Side-chain swaps in a minibinder against a DUF1127 protein

The target, a DUF1127 domain-containing protein from Rhodobacterales, is modelled with this sequence: MAYANTTRIGHHGLGDRVSALVASVKLALAQRRIYRQTVRELNSLTTRELSDLGIHRSMITRIAMEAAYGL

The 91-residue minibinder starts from this sequence: SAEEIIREIMELLEEEAGYIIRTGEASNVELVRRMLRLRREAKAVGFSEEVKREAEREFEKVLRELSRKYGVSEEELRRELSRFFHIVINA

A model of the two together, with the target as the first chain:
């Protein structure tokens, strides 16, 4: 009698892979929220305030990418 | 709490001062991100005028301490750090 157990034990790796995928998606969504929030907050500053921080508006996307993703 | 946020703002300003003195750059992404978080938190709490006056007193105390630590005039430190402080406090 073949064990369904032995043919299904490989799904231990599949279950772990599904859990890792869910965690990865949750992380990506959190990072995207940080990115969008950073863009909104920097755009809400006046040009004078940005200049005081050493930031040009053309840098906002790069700064938000680094803040969200650690680049 | 407002008191905790003020403490964190002062810590940020100390790190900003060290960064500016070490590198000559106005800020970096990590420090800007921390500033934006504290600005958001201060706005959510809604600092009273009394709390803002307390923050101003703590700011002046920190300027004196940093001036002593780095040997840089309080006026120069105030000029460099006021913009971060006021962006957060007046959010």
């Amino acid at each position: 009698m073949a064990y369904a157990n032995t043919t299904r034990i490989g799904h231990h790796g599949l279950g772990d892979r599904v859990s890792a995928l869910v965690a990865s998606v949750k992380l990506a969504l959190a990072q995207r929220r940080i990115y969008r929030q950073t863009v909104r907050e920097l755009n809400s500053l006046t040009t004078r305030e940005l200049s005081d921080l050493g930031i040009h508006r053309s840098m906002i996307t790069r700064i938000a990418m680094e803040a969200a993703y650690g680049l | 709490s407002a008191e905790e946020i003020i403490r964190e703002i002062m810590e940020l300003l100390e790190e900003e001062a060290g960064y500016i003195i070490r590198t000559g750059e106005a800020s970096n992404v990590e420090l800007v991100r921390r500033m934006l978080r504290l600005r958001r938190e201060a706005k959510a709490v809604g600092f009273s005028e009394e709390v803002k006056r307390e923050a101003e007193r703590e700011f002046e105390k920190v300027l004196r301490e940093l001036s002593r630590k780095y040997g840089v005039s309080e006026e120069e430190l105030r000029r460099e750090l006021s913009r971060f402080f006021h962006i957060v406090i007046n959010a």

The site on the target is mostly helical and mixes nonpolar side chains with polar and acidic ones. Along binder helix 2, Val29 rests on target Ile63, Glu66 and Ala67, Val32 on target Ile55, Arg33 on target Ala67, and Met35 on target Leu53. Binder Leu36 and Arg40 both meet target Glu41. From helix 4, binder Arg83, Phe84 and Ile87 cover the patch formed by target Glu49, Asp52 and Leu53.

All structures and outcomes here come from computation, and none from measurement. Each variant is compared with the parent sequence, meaning the best design up to that point. Swaps are always in the binder, and target residues are marked as such.

The first variant, Ala26Pro, leaves predicted affinity about the same. In this loop, alanine only grazes target Asp52, Leu53 and Gly54, whereas proline settles against the leucine. The closer contact brings no clear benefit, so the parent sequence stands.

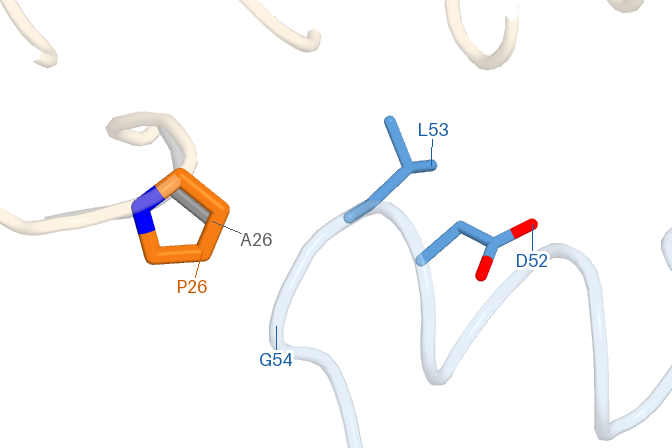
Ala26Pro is shown near target Asp52, Leu53 and Gly54, with the old side chain gray, the new one orange and target residues blue. Only one of the repeated predictions is pictured each time, with dashes for its possible hydrogen bonds; the text goes by what most predictions agree on, which may be fewer bonds.

With Leu36His, predicted affinity falls sharply. Leucine lies against target Glu41 and Leu42, and the variant cannot be placed reliably on the target. A flat, polar imidazole is probably a poor substitute for an aliphatic side chain in the middle of the helix 2 contact face.

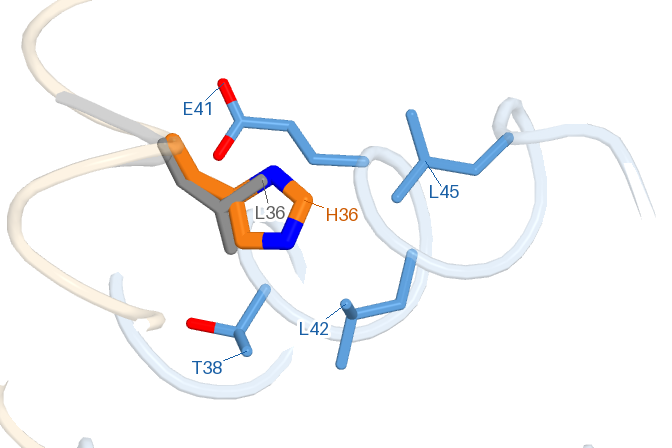
Leu36His is laid onto the parent's pose beside target Thr38, Glu41, Leu42 and Leu45.

The pair Arg83Glu and Phe84Tyr underperforms in silico. In the parent sequence, Arg83 touches target Asp52 and hydrogen-bonds to its backbone, while Phe84 covers target Leu53. The new contacts are uncertain. Glutamate might be repelled by the aspartate, and the tyrosine hydroxyl might be costly to bury, but this variant cannot separate the two effects.

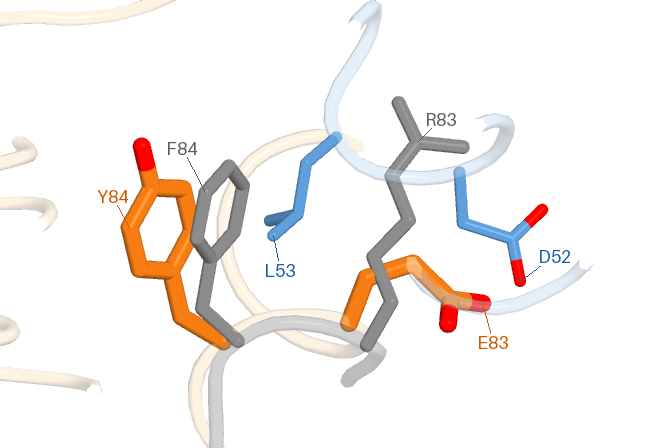
Arg83Glu and Phe84Tyr appear with target Asp52 and Leu53.

Phe84Asp underperforms in silico by a wide margin and yields no dependable model of the complex. The likely reason is that a short, charged carboxylate cannot replace the broad nonpolar surface that the ring offers target Leu53.

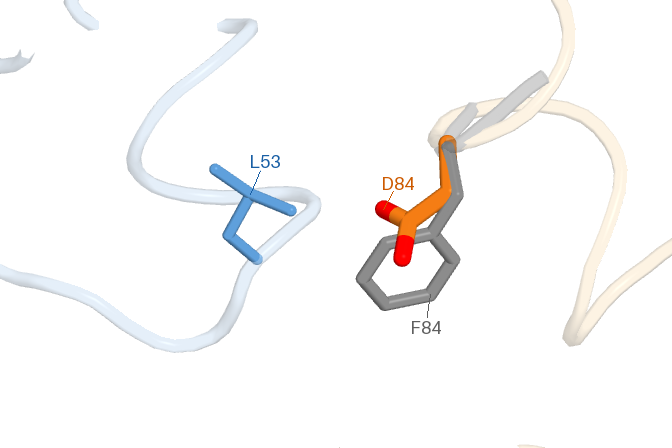
Phe84Asp is shown beside target Leu53.

When Ala26Pro is combined with Arg33Gln, predicted affinity rises, and both swaps enter the parent sequence. Proline again meets target Leu53. On helix 2, glutamine keeps arginine's contact with target Ala67 and adds a hydrogen bond to target Thr38. Since proline alone makes little difference, the gain probably comes from the shorter, neutral side chain at position 33, although the swaps may cooperate.

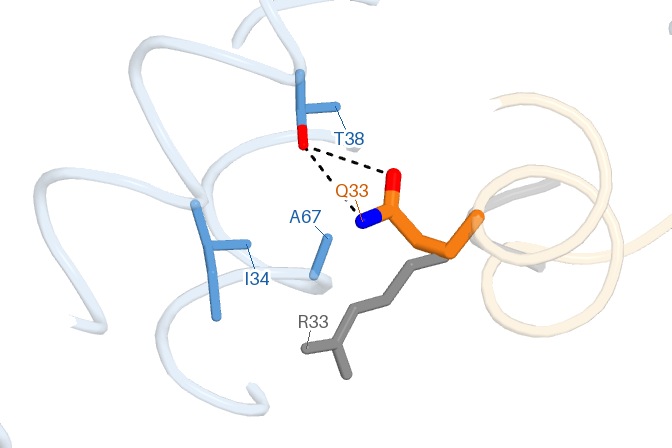
Arg33Gln is shown among target Ile34, Thr38 and Ala67.

A variant carrying Leu36His and Phe84Leu shows a steep fall in predicted affinity. It alters the side chains that meet target Glu41, Leu42 and Leu53, and no convincing bound arrangement emerges. Histidine alone is already very damaging, so little can be concluded about leucine at position 84.

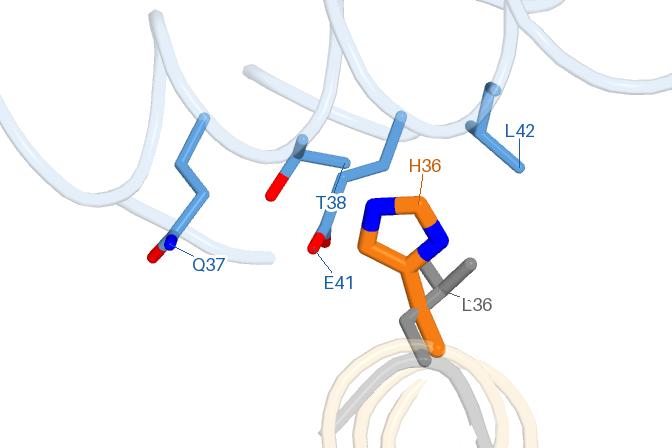
Leu36His is overlaid on the parent's pose with target Gln37, Thr38, Glu41 and Leu42.

On its own, Phe84Tyr underperforms the parent sequence in silico. Both rings lie against target Leu53, so the contacts do not explain the loss. The added hydroxyl may be awkward to accommodate among this parent's neighbouring side chains.

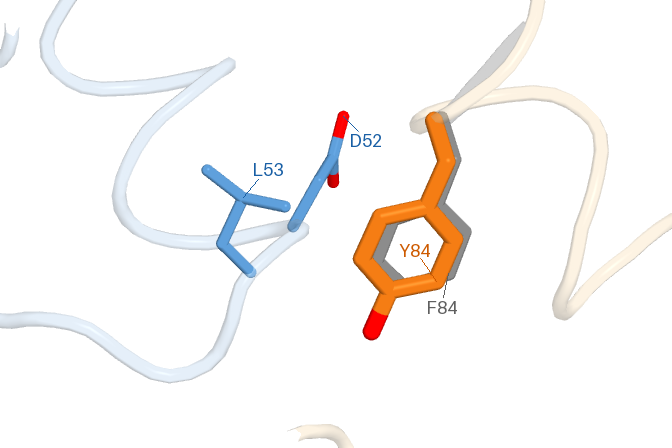
Phe84Tyr appears next to target Asp52 and Leu53.

Predicted affinity falls a long way with Arg39Leu. In the current parent, this helix 2 arginine hydrogen-bonds to target Ser44 and leans on target Leu45, while the variant's placement is unresolved. Leucine can supply nonpolar surface, but it lacks arginine's reach and hydrogen-bond donors, which may account for the loss.

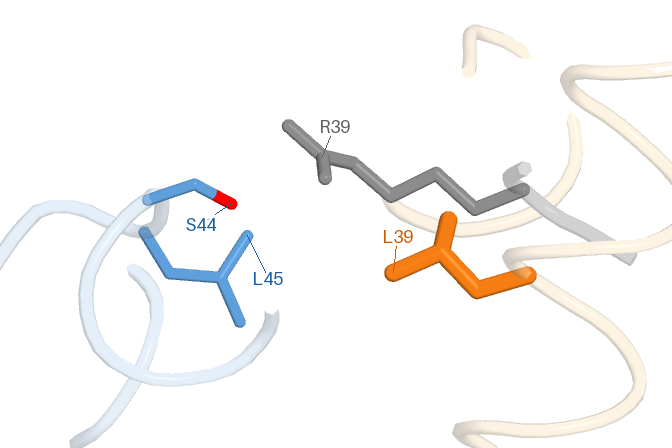
Arg39Leu is shown with target Ser44 and Leu45.

One residue along, Arg40Asn underperforms heavily in silico. Arginine lies along target Gln37 and forms a salt bridge with target Glu41. The variant gives no trustworthy structure to inspect, but a short, neutral amide cannot form that ion pair, which suggests that charge, length or both matter here.

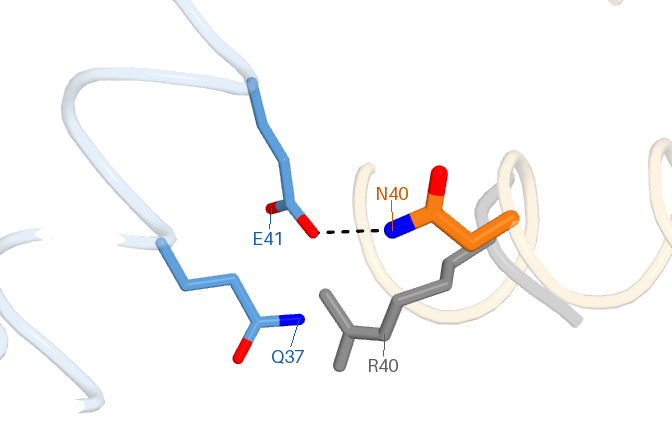
Arg40Asn is drawn beside target Gln37 and Glu41.

With Val29Trp and Gln33Tyr together, predicted affinity falls. Valine fits against target Ile63, Glu66 and Ala67, and glutamine spans target Thr38 and Ala67. Two large rings a helical turn apart may crowd this surface, though their positions are uncertain and neither can be blamed individually.

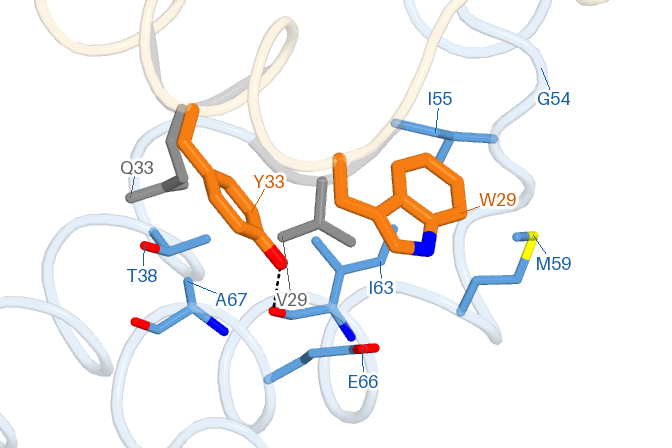
Val29Trp and Gln33Tyr are shown with target residues including Thr38, Ile63, Glu66 and Ala67.

Pairing Arg40Gly with Ile87Val makes predicted affinity fall sharply, and the complex is no longer modelled with confidence. Glycine gives up the salt bridge to target Glu41 and tends to destabilize helices, while valine shortens a side chain that touches target Glu49 and Leu53. Given the Arg40Asn result, losing arginine could be enough, so the cost of valine remains unknown.

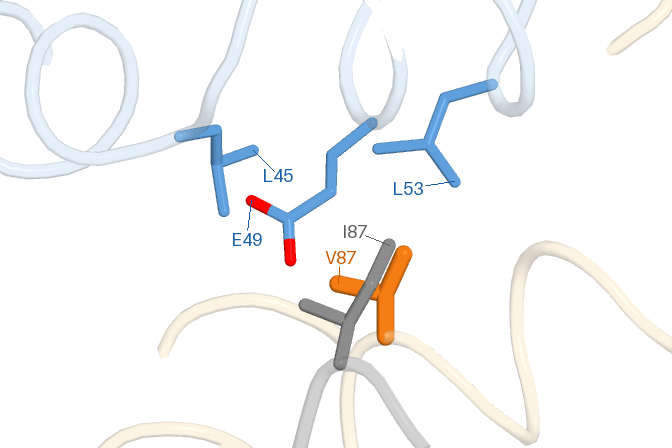
Ile87Val appears with target Leu45, Glu49 and Leu53.

Glu15Asp outperforms the parent sequence in silico and is carried forward. The swap shortens a helix 1 side chain by one methylene while preserving its charge. Neither residue touches the target consistently, so the contacts offer no explanation.

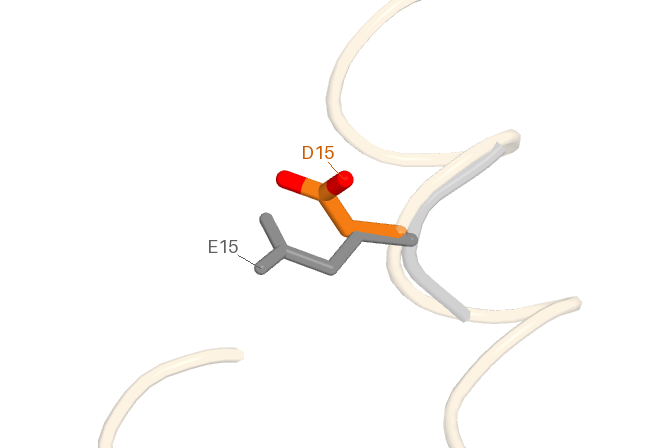
Glu15Asp is shown with no target residue near enough to draw.

Predicted affinity rises with Arg83Ala, which also joins the parent sequence. Before the swap, arginine rests on target Asp52 without the backbone hydrogen bond seen in the starting design. Alanine touches both target Asp52 and Leu53, although binder Pro26 loses its contact with that leucine. A small, helix-favoring side chain may let helix 4 sit more snugly.

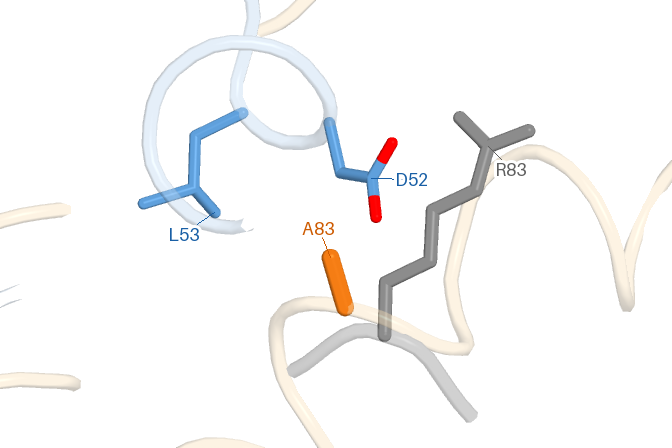
Arg83Ala is drawn with target Asp52 and Leu53.

The Gln33Asn variant underperforms greatly in silico. Asparagine still touches target Ala67, but its hydrogen bond goes to the backbone of target Ile63 instead of to target Thr38. Elsewhere, Val29 loses target Ala67 and Leu36 loses target Glu41, while Val32 gains target Ile55. The shorter amide appears to shift how helix 2 sits as it takes a different partner.

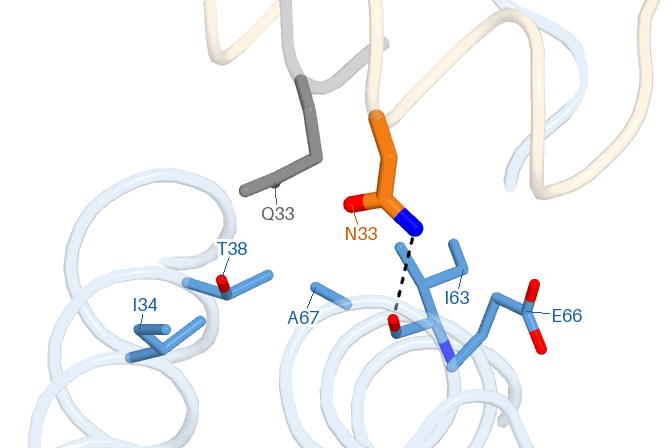
Gln33Asn is shown among target Ile34, Thr38, Ile63, Glu66 and Ala67.

Glu16Ala together with Phe84Tyr produces a large rise in predicted affinity, and this variant becomes the parent sequence. Position 16, on helix 1, has no persistent target contact before or after, and tyrosine covers target Leu53 as phenylalanine does. Around that leucine, Pro26 regains contact, Ser27 gains a hydrogen bond to its backbone, and Ile87 loses contact. Because Phe84Tyr alone underperforms in an earlier parent, it is tempting to credit Glu16Ala. However, that swap is never tested alone, and tyrosine now has alanine rather than arginine beside it, so either swap or both could be responsible.

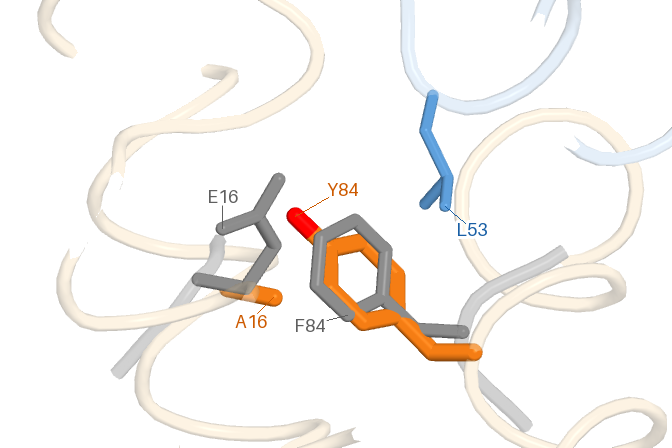
Glu16Ala and Phe84Tyr are shown with target Leu53.

The combination of Gln33Leu and Arg40Phe underperforms in silico. The new side chains keep contact with target Ala67 and Gln37, respectively, but give up the hydrogen bond to target Thr38 and the salt bridge to target Glu41. Binder Arg39 and Lys43 pair with that glutamate instead. Val32 also gains target Ile55, while Val29 loses target Ala67 and Leu36 loses target Glu41. The replacement contacts apparently fail to compensate, though each swap's share of the loss is unclear.

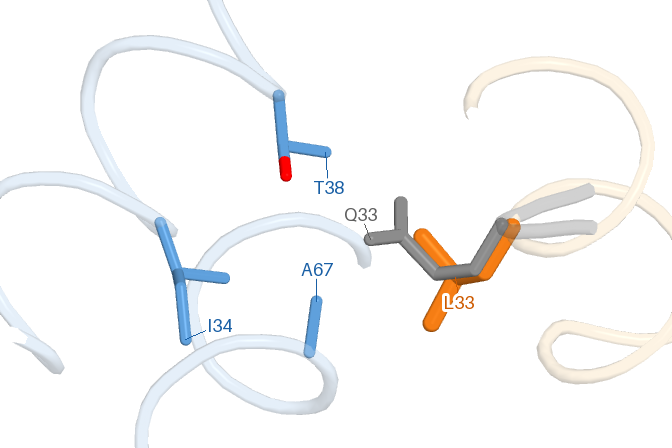
Gln33Leu appears beside target Ile34, Thr38 and Ala67.

With Gln33Met, predicted affinity is essentially unchanged, and glutamine stays in the parent sequence. Methionine lies against both target Thr38 and Ala67 without making glutamine's hydrogen bond. This suggests that a flexible side chain of suitable length matters more than the bond itself.

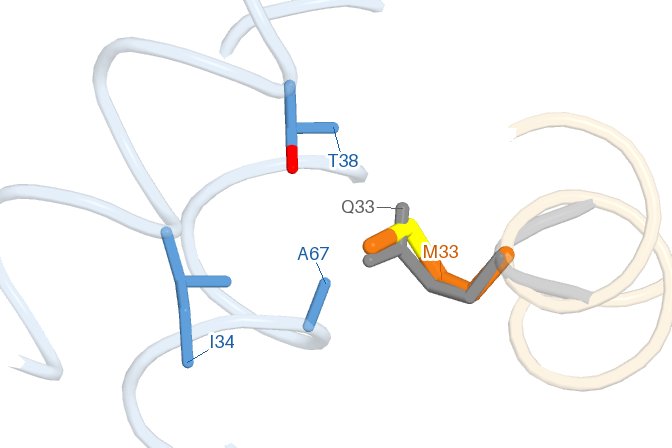
Gln33Met is drawn with target Ile34, Thr38 and Ala67.

The best design overall carries Glu15Asp, Glu16Ala, Ala26Pro, Arg33Gln, Arg83Ala and Phe84Tyr. It far outperforms the starting design in silico, and its interface is predicted with confidence.

Its sequence is: SAEEIIREIMELLEDAAGYIIRTGEPSNVELVQRMLRLRREAKAVGFSEEVKREAEREFEKVLRELSRKYGVSEEELRRELSAYFHIVINA

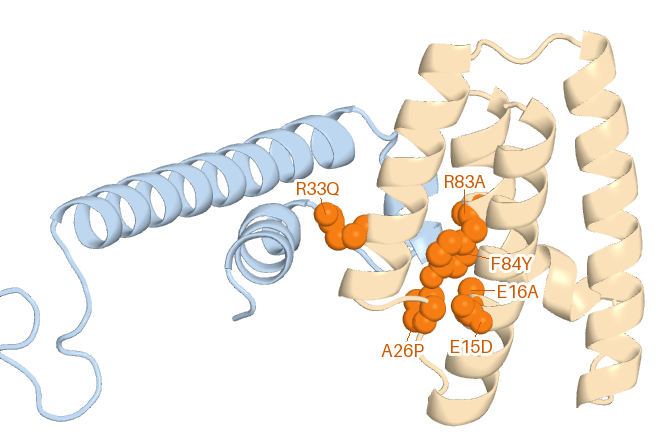
The whole complex shows the target in pale blue and the binder in pale orange, with side chains that differ from the start as orange spheres.

Against this target, the predictions favor a helix 2 that combines nonpolar packing with long polar side chains. They prefer leucine at position 36 against target Glu41 and Leu42, arginine at 39 to reach target Ser44, and arginine at 40 to pair with target Glu41. Position 33 does best with glutamine or methionine spanning target Thr38 and Ala67, alongside a compact valine at 29.

The favored design also surrounds target Leu53, using Pro26, Ser27, Met35, a small residue at 83 and an aromatic ring at 84, with Ile87 nearby on target Leu45 and Glu49. Tyrosine at 84 is supported only in the company of Asp15, Ala16 and Ala83. The predictions argue against histidine at 36, aspartate at 84, asparagine at 33, large rings at 29 and 33 together, and trading either interface arginine for the uncharged residues tried.